# Covering the helical face of a four helix bundle protein with a nanobody

The surface in question is a helical face of a four helix bundle protein from the PVC group. Its middle is nonpolar, with alanine, leucine, valine and tryptophan side chains, and around that lie many glutamates and a few arginines. A binder here has to bury the greasy centre and cope with the charged rim.

Target: MTSPHFHHEKLTAYQRAIEFVAWVEGVNQEITGRSAAKEQLDRASTSILLNLAEGNGKRSAADRRRFFDIARGSAVECAACLDVFVAKNLITRERAREGKAILHEAVAMISGLISHFSTKIGEDAEGYGLAEFGDKETREGDKKQDSIRP

The binder is a nanobody, numbered sequentially along the chain shown rather than by an antibody scheme.

Starting nanobody: QVQLVESGGGLVQPGGSLRLSCAASGSDFSLAGHGWYRQAPGKQRELVAHIFASGRTNYADSVKGRFTISRDNAKNTVYLQMNSLKPEDTAVYYCNEFVITVDLARRTVTIRRASWGQGTQVTVSS

Folding the sequences together gives this model.
Amino acid sequence: MTSPHFHHEKLTAYQRAIEFVAWVEGVNQEITGRSAAKEQLDRASTSILLNLAEGNGKRSAADRRRFFDIARGSAVECAACLDVFVAKNLITRERAREGKAILHEAVAMISGLISHFSTKIGEDAEGYGLAEFGDKETREGDKKQDSIRP
Amino acid sequence: QVQLVESGGGLVQPGGSLRLSCAASGSDFSLAGHGWYRQAPGKQRELVAHIFASGRTNYADSVKGRFTISRDNAKNTVYLQMNSLKPEDTAVYYCNEFVITVDLARRTVTIRRASWGQGTQVTVSS
């Protein structure tokens, strides 16, 4: 049985990632020319969305948590990219705070998802969930399992 | 298909105000993001403002504090209130509707946009 705050966090995290990707598109279009900094921010921001979507599609709690961890790491990387933009005078500090506000909301929601699936991993290790059988016993590209518990 | 019709443009003096409207049809309006864009002669179309389904807004630095984007879901209409207009705001203004899609098989993120409408001319001149 999934708690109500899990559904809210999943929907909100994805929505914030959507908003951030669109925000990045706007900022990068304002900055003249190509640069490694713009490409890094573009890659990191889309990585948040891709890993949230991937985690939502996995069956095992351990796999879900792994992708949500990667999404959170990508969000932290985006914040660092914005600091680089400020240091290079590509955007103002105030503009960077705008993007970081969206990122902070996303990170809060992703952290809630990670916590939820840390608890779920404990439950799955003890009692088997329908979805977790498939993931534990298949080769869906899962390279590690965090779900092994006594 | 989504159709977007911009209106409300005109000729105004510096410091003046205009309110642009964008009527959308053929879409799931309340579920999509919307934006205003502008294009001056000889320049690329640029973002002016976004409004998302959540109600969050973003603005280009050049218009912050002067322009306000809003929407009315009941009327499927997006608005741009433009105050303290300057000659450099002269352009054709377009609205657009967008959805961000994820393709996990290709690991791509794509912003899909409706077809552009005709736009509405805003001219700021003394």

Every verdict on binding below is read from computed structures; nobody has measured any of it.

In the starting model, the binder's second CDR lay over the target's Glu19, Ala22 and Trp23. Phe52 covered Glu19 and Ala22, while Arg56 formed salt bridges with Glu19 and Glu105. The long third CDR supplied most of the nonpolar contact: Ile100 met Ile18, Val21 and Ala22, Val102 met Leu49, Leu104 met Ala53 and Glu54, and Val109 met Thr46, Leu49 and Leu50. Each step below made one or two changes to the incumbent, the best design so far.

## 1. Asparagine 58 to glycine

Asn58, in the binder's second CDR, rested against the target's Trp23. Glycine removes the side chain altogether.

Predicted binding was essentially unchanged, and the incumbent stayed. Gly58 kept only a marginal contact with Glu98, and the whole pose moved. The binder's Tyr37 gained a hydrogen bond to the backbone of Gly26, while Arg107 lost its contact with Leu50. Such gains and losses may have offset each other.

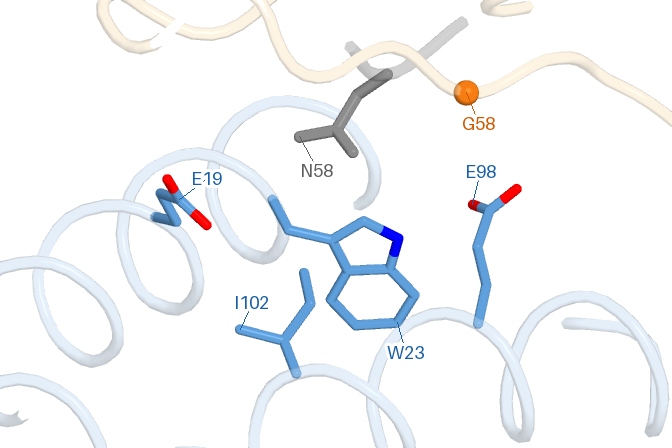
Asparagine 58 to glycine, with the old side chain in gray, the new residue in orange and the target's Glu19, Trp23, Glu98 and Ile102 in blue. These views use one predicted model apiece and draw its polar contacts as dashes; the discussion ignores those that don't recur across predictions.

## 2. Alanine 53 to phenylalanine, with leucine 104 to phenylalanine

The binder's Ala53, in the second CDR, had no steady contact with the target. Leu104, in the third CDR, sat against the target's own Ala53 and Glu54. Both changes put in a large aromatic ring.

The pair was predicted to weaken binding severely, so the incumbent stayed. The pose shifted, leaving Phe104 against the target's Phe6, His8 and Ala53, and Phe53 just grazing Gln15. Two bulky rings were probably hard to fit, though this step cannot say which one mattered more.

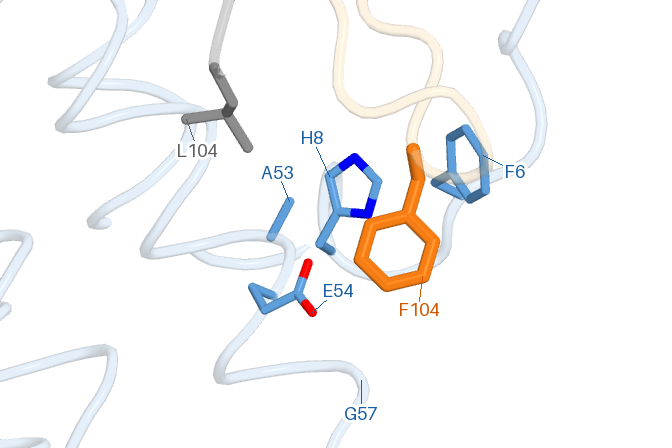
Leucine 104 to phenylalanine, with the old binder laid onto the new pose, near the target's Phe6, His8, Ala53, Glu54 and Gly57.

## 3. Leucine 104 to phenylalanine

Here the change at 104 was made alone. Leu104 again started out against the target's Ala53 and Glu54.

The change was computed to be unfavorable, and the incumbent was kept. Phe104 touched Leu50 and Ala53, but Val109 lost its contact with Leu50, and the binder's Asp61 came near Glu98, which is also negative. The likely reason is size: the larger ring found nonpolar neighbours, but seemingly at the expense of others.

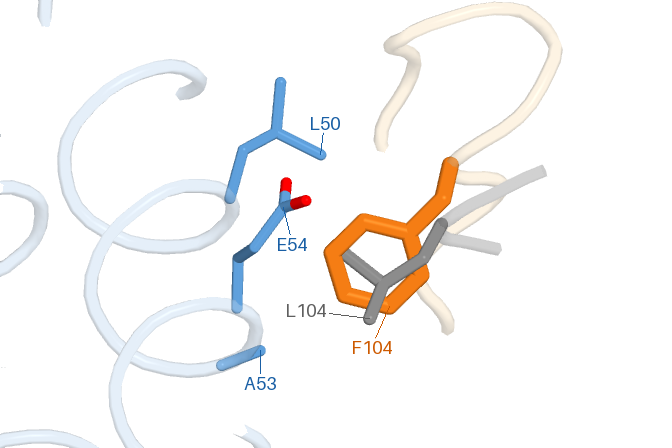
Leucine 104 to phenylalanine, with the target's Leu50, Ala53 and Glu54.

## 4. Arginine 56 to threonine, with isoleucine 100 to valine

Arg56, in the second CDR, bridged the target's Glu19 and Glu105 but also lay near Arg16, a like charge. Ile100, in the third CDR, covered Ile18, Val21 and Ala22.

Together the changes were predicted to destabilize the complex, and the incumbent stayed. Thr56 made only slight contact with Arg16 and Glu19, and Val100 kept Ile18 alone. Asn58 picked up a hydrogen bond to Glu19 as the one from Ser54 disappeared. Valine's smaller nonpolar surface may have contributed, but the two changes were not separated.

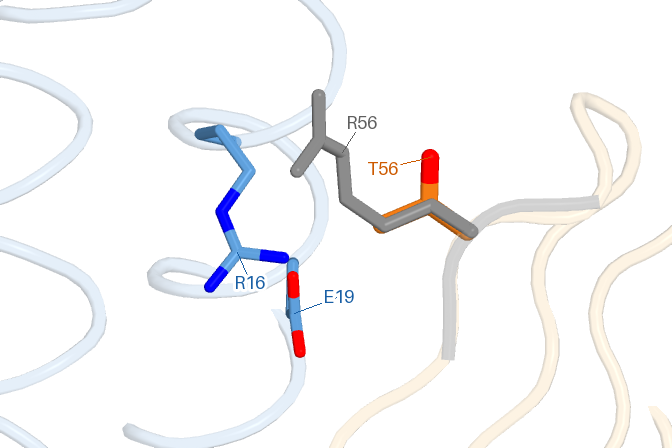
Arginine 56 to threonine, with the old binder laid onto the new pose, near the target's Arg16 and Glu19.

## 5. Phenylalanine 52 to aspartate

Phe52, in the second CDR, lay across the target's Glu19 and Ala22. Aspartate is smaller and negatively charged.

Predicted binding was drastically reduced, and the incumbent stayed. The model could no longer place residue 52 against the target with any confidence. The probable cause is the loss of a large nonpolar ring over Ala22.

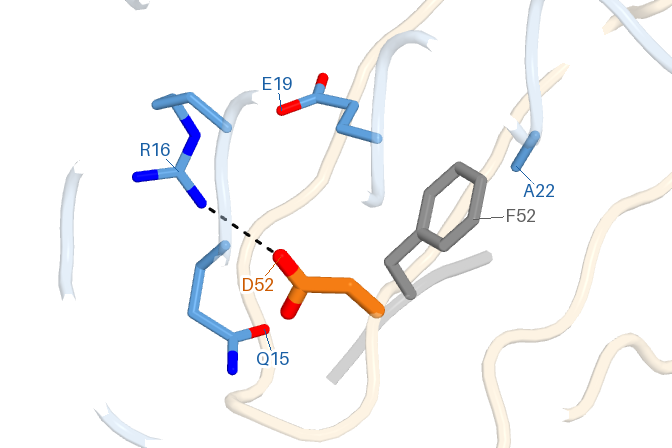
Phenylalanine 52 to aspartate, with the target's Gln15, Arg16, Glu19 and Ala22.

## 6. Aspartate 28 to isoleucine

Asp28, in the first CDR, had no steady contact with the target. The change swapped a negative charge for a nonpolar side chain.

It was predicted to strengthen binding, and the design with Ile28 became the incumbent. Ile28 did not touch the target steadily either. The pose shifted instead: Gln44 reached Glu30, and the backbones of Leu47 and Asp61 hydrogen-bonded to Arg95 and Glu98, while Ser54 lost its bond to Glu19. These contacts do not clearly explain the gain.

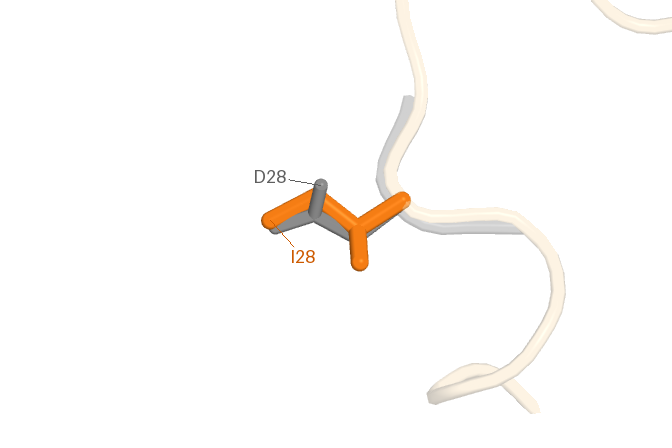
Aspartate 28 to isoleucine, with the old binder laid onto the new pose and no target residue close enough to be drawn.

## 7. Phenylalanine 52 to tyrosine, with leucine 104 to phenylalanine

Phe52 still covered the target's Glu19 and Ala22, and Leu104 now sat against Leu50 and Ala53. Tyrosine keeps the ring and adds a hydroxyl.

The pair was computed to be unfavorable, and the incumbent with Ile28 stayed. Tyr52 kept both of the old contacts, and Phe104 met Ala53 and Glu54. The contacts show little reason for the drop. Phenylalanine 104 had also done poorly alone in step 3, so tyrosine cannot be blamed with any certainty.

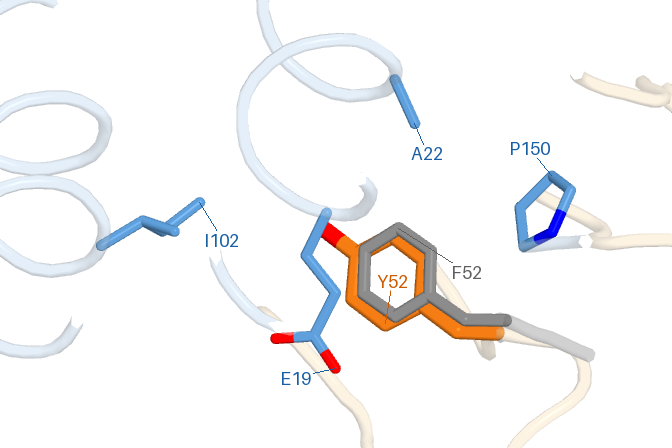
Phenylalanine 52 to tyrosine, with the target's Glu19, Ala22, Ile102 and Pro150.

## 8. Isoleucine 111 to serine

Ile111, late in the third CDR, rested against the target's Val21 and Glu25. Serine is smaller and polar.

Predicted binding was reduced, and the incumbent stayed. Ser111 made a hydrogen bond to Glu25 but lost Val21. Elsewhere, Ser54 regained its bond to Glu19, and His50 exchanged Ala22 for Trp23. The new hydrogen bonds probably did not repay the lost nonpolar contact.

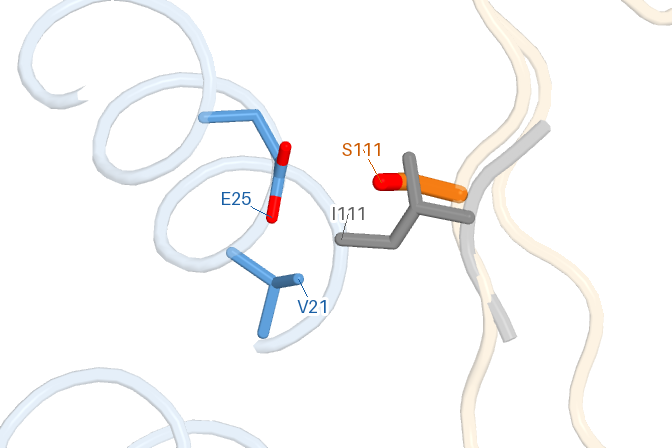
Isoleucine 111 to serine, with the target's Val21 and Glu25.

## 9. Phenylalanine 52 to arginine, with arginine 113 to leucine

Phe52 lay over the target's Glu19 and Ala22. Arg113, near the end of the third CDR, had a salt bridge with Glu25 and a hydrogen bond to Gln29.

The pair was predicted to weaken binding drastically, and the incumbent stayed. Neither new residue could be placed with confidence. An arginine at 52 might have been expected to suit Glu19, so opposite charge evidently did not rescue this design. Losing the aromatic ring is again a plausible cause, though the two changes came together.

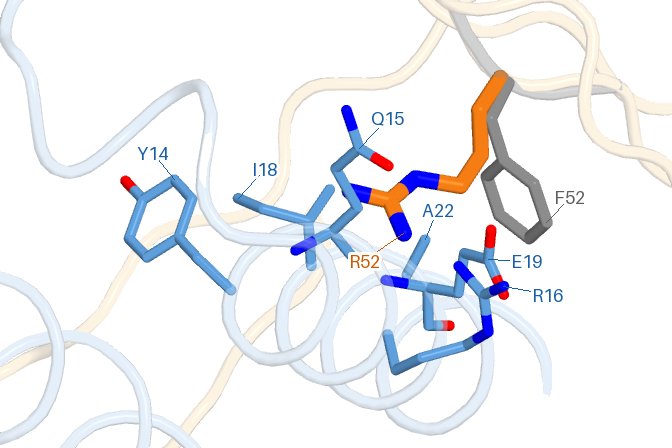
Phenylalanine 52 to arginine, with the variant laid onto the earlier design's pose, near the target's Tyr14, Gln15, Arg16, Ile18, Glu19 and Ala22.

## 10. Glycine 33 to threonine, with phenylalanine 98 to tryptophan

Gly33, in the first CDR, had no steady contact with the target. Phe98, in the third CDR, sat against Ala22. One change added a small side chain, the other a larger aromatic one.

The pair was predicted to stabilize the complex, and the design carrying both became the incumbent, with Ile28 retained. Thr33 now touched Ala22. Trp98 covered Ala22, Glu25, Gly26 and Gln29 and hydrogen-bonded to the backbone of Ala22. Tryptophan's larger ring system likely helped, but the shares of the two changes are unknown.

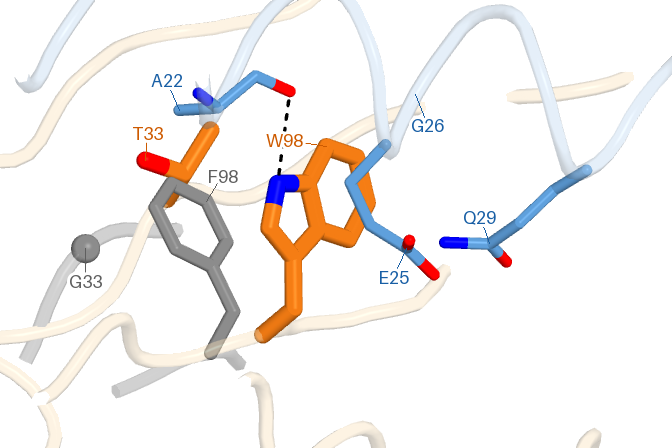
Phenylalanine 98 to tryptophan and glycine 33 to threonine, with the target's Ala22, Glu25, Gly26 and Gln29.

## 11. Serine 54 to arginine, with asparagine 58 to arginine

Ser54 hydrogen-bonded to the target's Glu19. Asn58 made only slight contact with Trp23, Glu98 and Ile102. Both changes added positive charge to the second CDR.

Predicted binding held level, and the incumbent stayed. Arg54 turned to Gln15, while Arg58 formed a salt bridge with Glu105 and lay against Ile102. Opposite charges explain the new bridge, but it brought no predicted net gain.

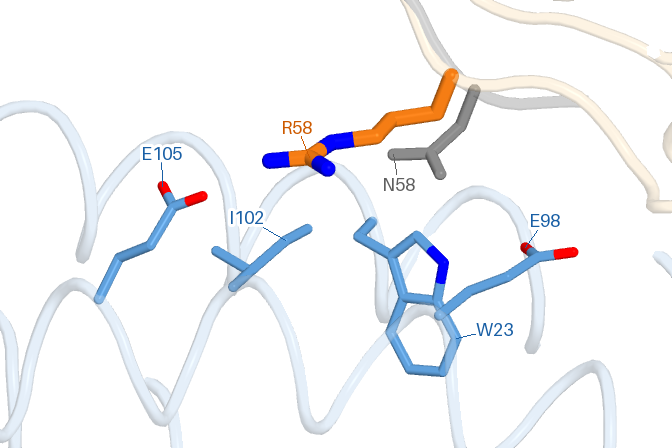
Asparagine 58 to arginine, with the target's Trp23, Glu98, Ile102 and Glu105.

## 12. Tyrosine 59 to phenylalanine, with leucine 104 to methionine

Tyr59, in the second CDR, only brushed the target's Glu98. Leu104 sat against Ala53. The first change removed a hydroxyl, and the second kept a nonpolar side chain of similar bulk.

The pair left predicted binding about where it was, and the incumbent stayed. Phe59 still brushed Glu98, and Met104 touched Ala53 and Glu54. Similar size and polarity at 104 probably account for the similar contacts there.

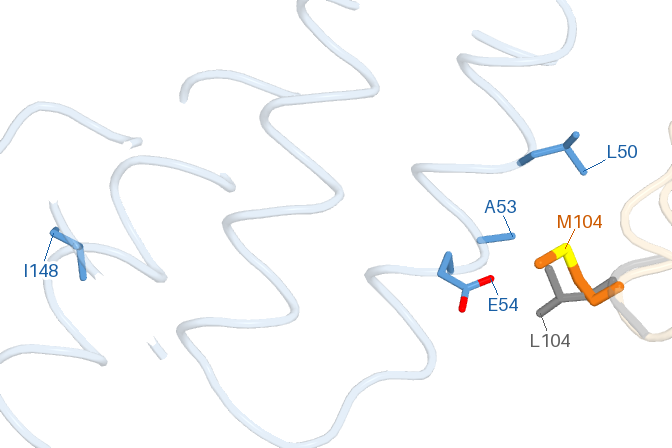
Leucine 104 to methionine, with the target's Leu50, Ala53, Glu54 and Ile148.

## 13. Arginine 113 to leucine

Arg113 lay against the target's Glu25 and formed a salt bridge with it. Leucine cannot make that bridge.

Even so, the change was computed to be neutral, and the incumbent stayed. Leu113 rested against Gln29, and Gln44 lost a hydrogen bond to Thr32. The nonpolar contact may have made up for the missing charge pair.

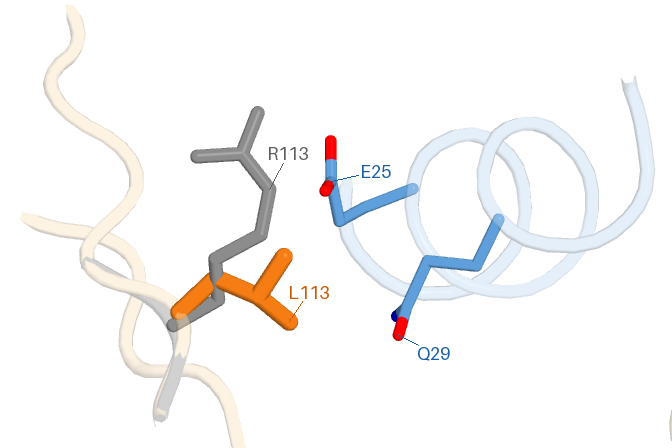
Arginine 113 to leucine, with the target's Glu25 and Gln29.

## 14. Phenylalanine 52 to tyrosine, with arginine 113 to glutamine

In this incumbent, Phe52 reached the target's Glu19, Ala22, Trp23 and Ile102. Arg113 still bridged Glu25.

Together the changes were predicted to weaken binding, and the incumbent stayed. Tyr52 lost Ile102, and Gln113 hydrogen-bonded to Gln29 instead of pairing with Glu25. Thr33 also lost Ala22, and Tyr37 lost both Gly26 and Gln29. Tyrosine's added polarity may suit this nonpolar spot less well, but the pair does not isolate it.

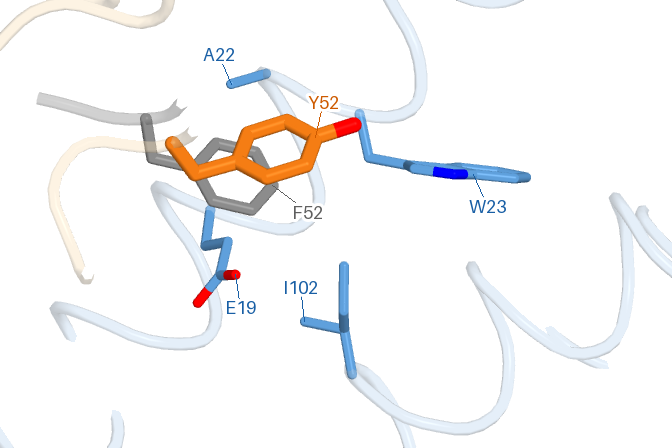
Phenylalanine 52 to tyrosine, with the target's Glu19, Ala22, Trp23 and Ile102.

## 15. Valine 102 to leucine, with arginine 113 to leucine

Val102, in the third CDR, touched the target's Leu49, and Arg113 bridged Glu25.

Predicted binding was unchanged, and so was the incumbent. Leu102 reached Tyr14 and Leu50 in place of Leu49, and Leu113 met Gln29. Hydrogen bonds from Gln44 to Thr32 and from Asn96 to Gln29 were lost. Leucine is nonpolar like valine, which may be why position 102 accommodated it.

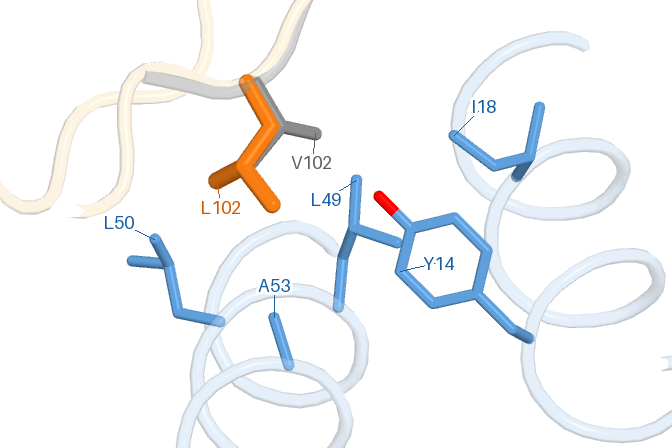
Valine 102 to leucine, with the target's Tyr14, Ile18, Leu49, Leu50 and Ala53.

## 16. Arginine 56 to serine

Arg56 bridged the target's Glu19 and Glu105 while lying against the like-charged Arg16. Serine is short and uncharged.

The change made no real difference to predicted binding, and the incumbent stayed. Ser56 had only a faint contact with Glu19, and Gln44 lost its bond to Thr32. Relief from Arg16 may have balanced the lost salt bridges.

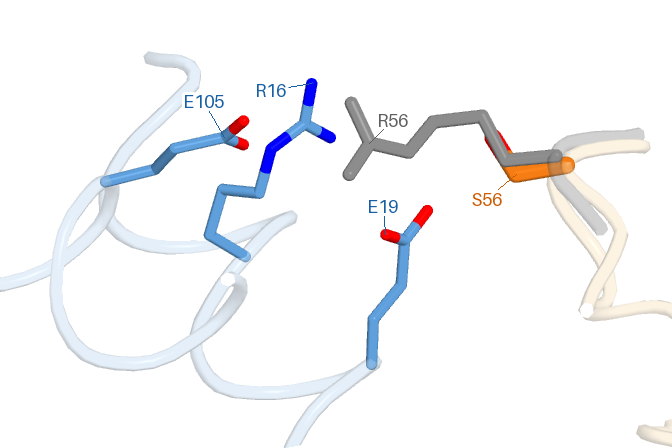
Arginine 56 to serine, with the target's Arg16, Glu19 and Glu105.

## 17. Asparagine 58 to glycine

This was the change from step 1, now made on an incumbent with Ile28, Thr33 and Trp98. Asn58 had slight contact with the target's Trp23, Glu98 and Ile102.

This time it was predicted to strengthen binding, and Gly58 joined the incumbent. Gly58 still grazed Glu98, Tyr37 gained contact with Glu30, and Gln44 lost its bond to Thr32. Little was given up at 58, but the contacts do not fully explain the improvement.

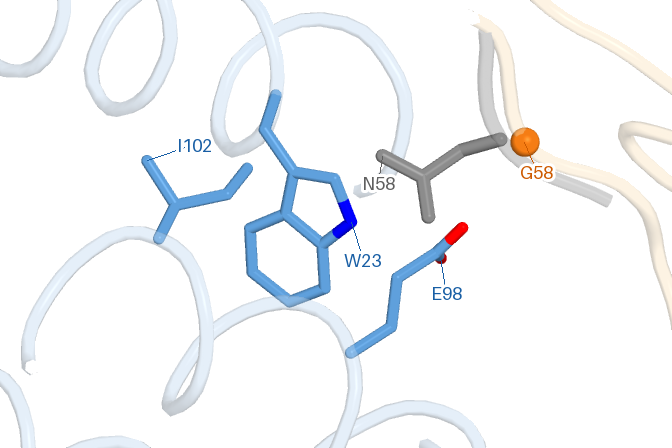
Asparagine 58 to glycine, with the target's Trp23, Glu98 and Ile102.

## 18. Arginine 56 to leucine, with asparagine 96 to phenylalanine

Arg56 held its salt bridges with the target's Glu19 and Glu105. Asn96, in the third CDR, hydrogen-bonded to Gln29.

The pair was predicted to destabilize the complex, and the incumbent stayed. Leu56 just grazed Arg16 and Glu19, Phe96 had no steady contact, and Phe52 lost Ala22 and Trp23. Phenylalanine cannot replace asparagine's side-chain hydrogen bond, which may have counted, but the two changes were not separated.

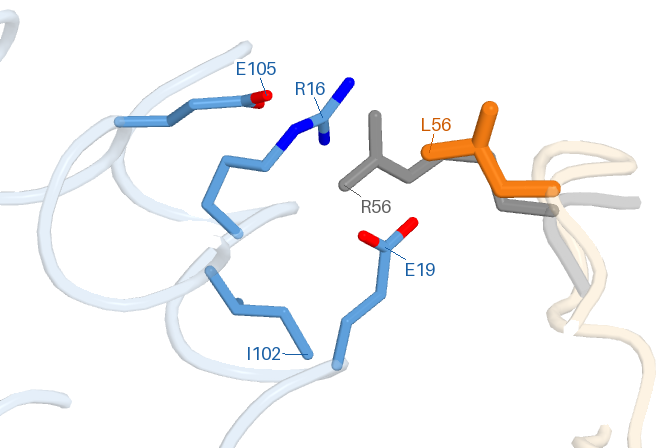
Arginine 56 to leucine, with the target's Arg16, Glu19, Ile102 and Glu105.

## The design that came out best

The overall best was the incumbent from step 17, with isoleucine 28, threonine 33, glycine 58 and tryptophan 98. Its predicted binding is greatly improved over the starting design.

Final nanobody: QVQLVESGGGLVQPGGSLRLSCAASGSIFSLATHGWYRQAPGKQRELVAHIFASGRTGYADSVKGRFTISRDNAKNTVYLQMNSLKPEDTAVYYCNEWVITVDLARRTVTIRRASWGQGTQVTVSS

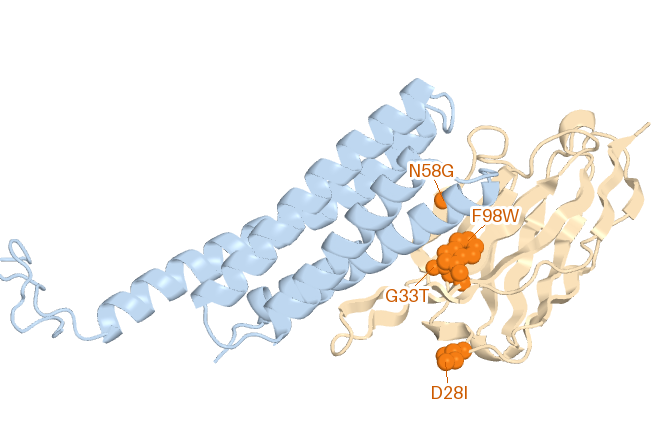
The whole final complex, with the target in pale blue, the binder in pale orange and the side chains that differ from the start as orange spheres.

## What this target wants from a binder

The predictions favor a nonpolar core aimed at the helical face. At binder position 52, they favor phenylalanine over the target's Glu19, Ala22, Trp23 and Ile102. Aspartate there was heavily penalized, as was arginine alongside a second change, and tyrosine was only tried in pairs that did worse. Position 98 appears to suit tryptophan, which spans Ala22 to Gln29, though it arrived together with threonine 33. Position 111 favors isoleucine over serine.

Position 104 wants a mid-sized nonpolar side chain: leucine or methionine, not phenylalanine. Position 102 seems to accept valine or leucine. Isoleucine 100 and valine 109 also line the nonpolar core, but neither was tested alone.

Salt bridges at the rim look less decisive. Replacing arginine 56 with serine, or arginine 113 with leucine, left predicted binding level, so a visible charge pair is no proof of a needed one. Glycine at 58 helped only in the later background, and isoleucine 28 helped without steady contact, so both are best retested in any new design. Above all, the predictions favor avoiding charge at 52, excess bulk at 104 and the trade of buried nonpolar contact for a lone hydrogen bond at 111.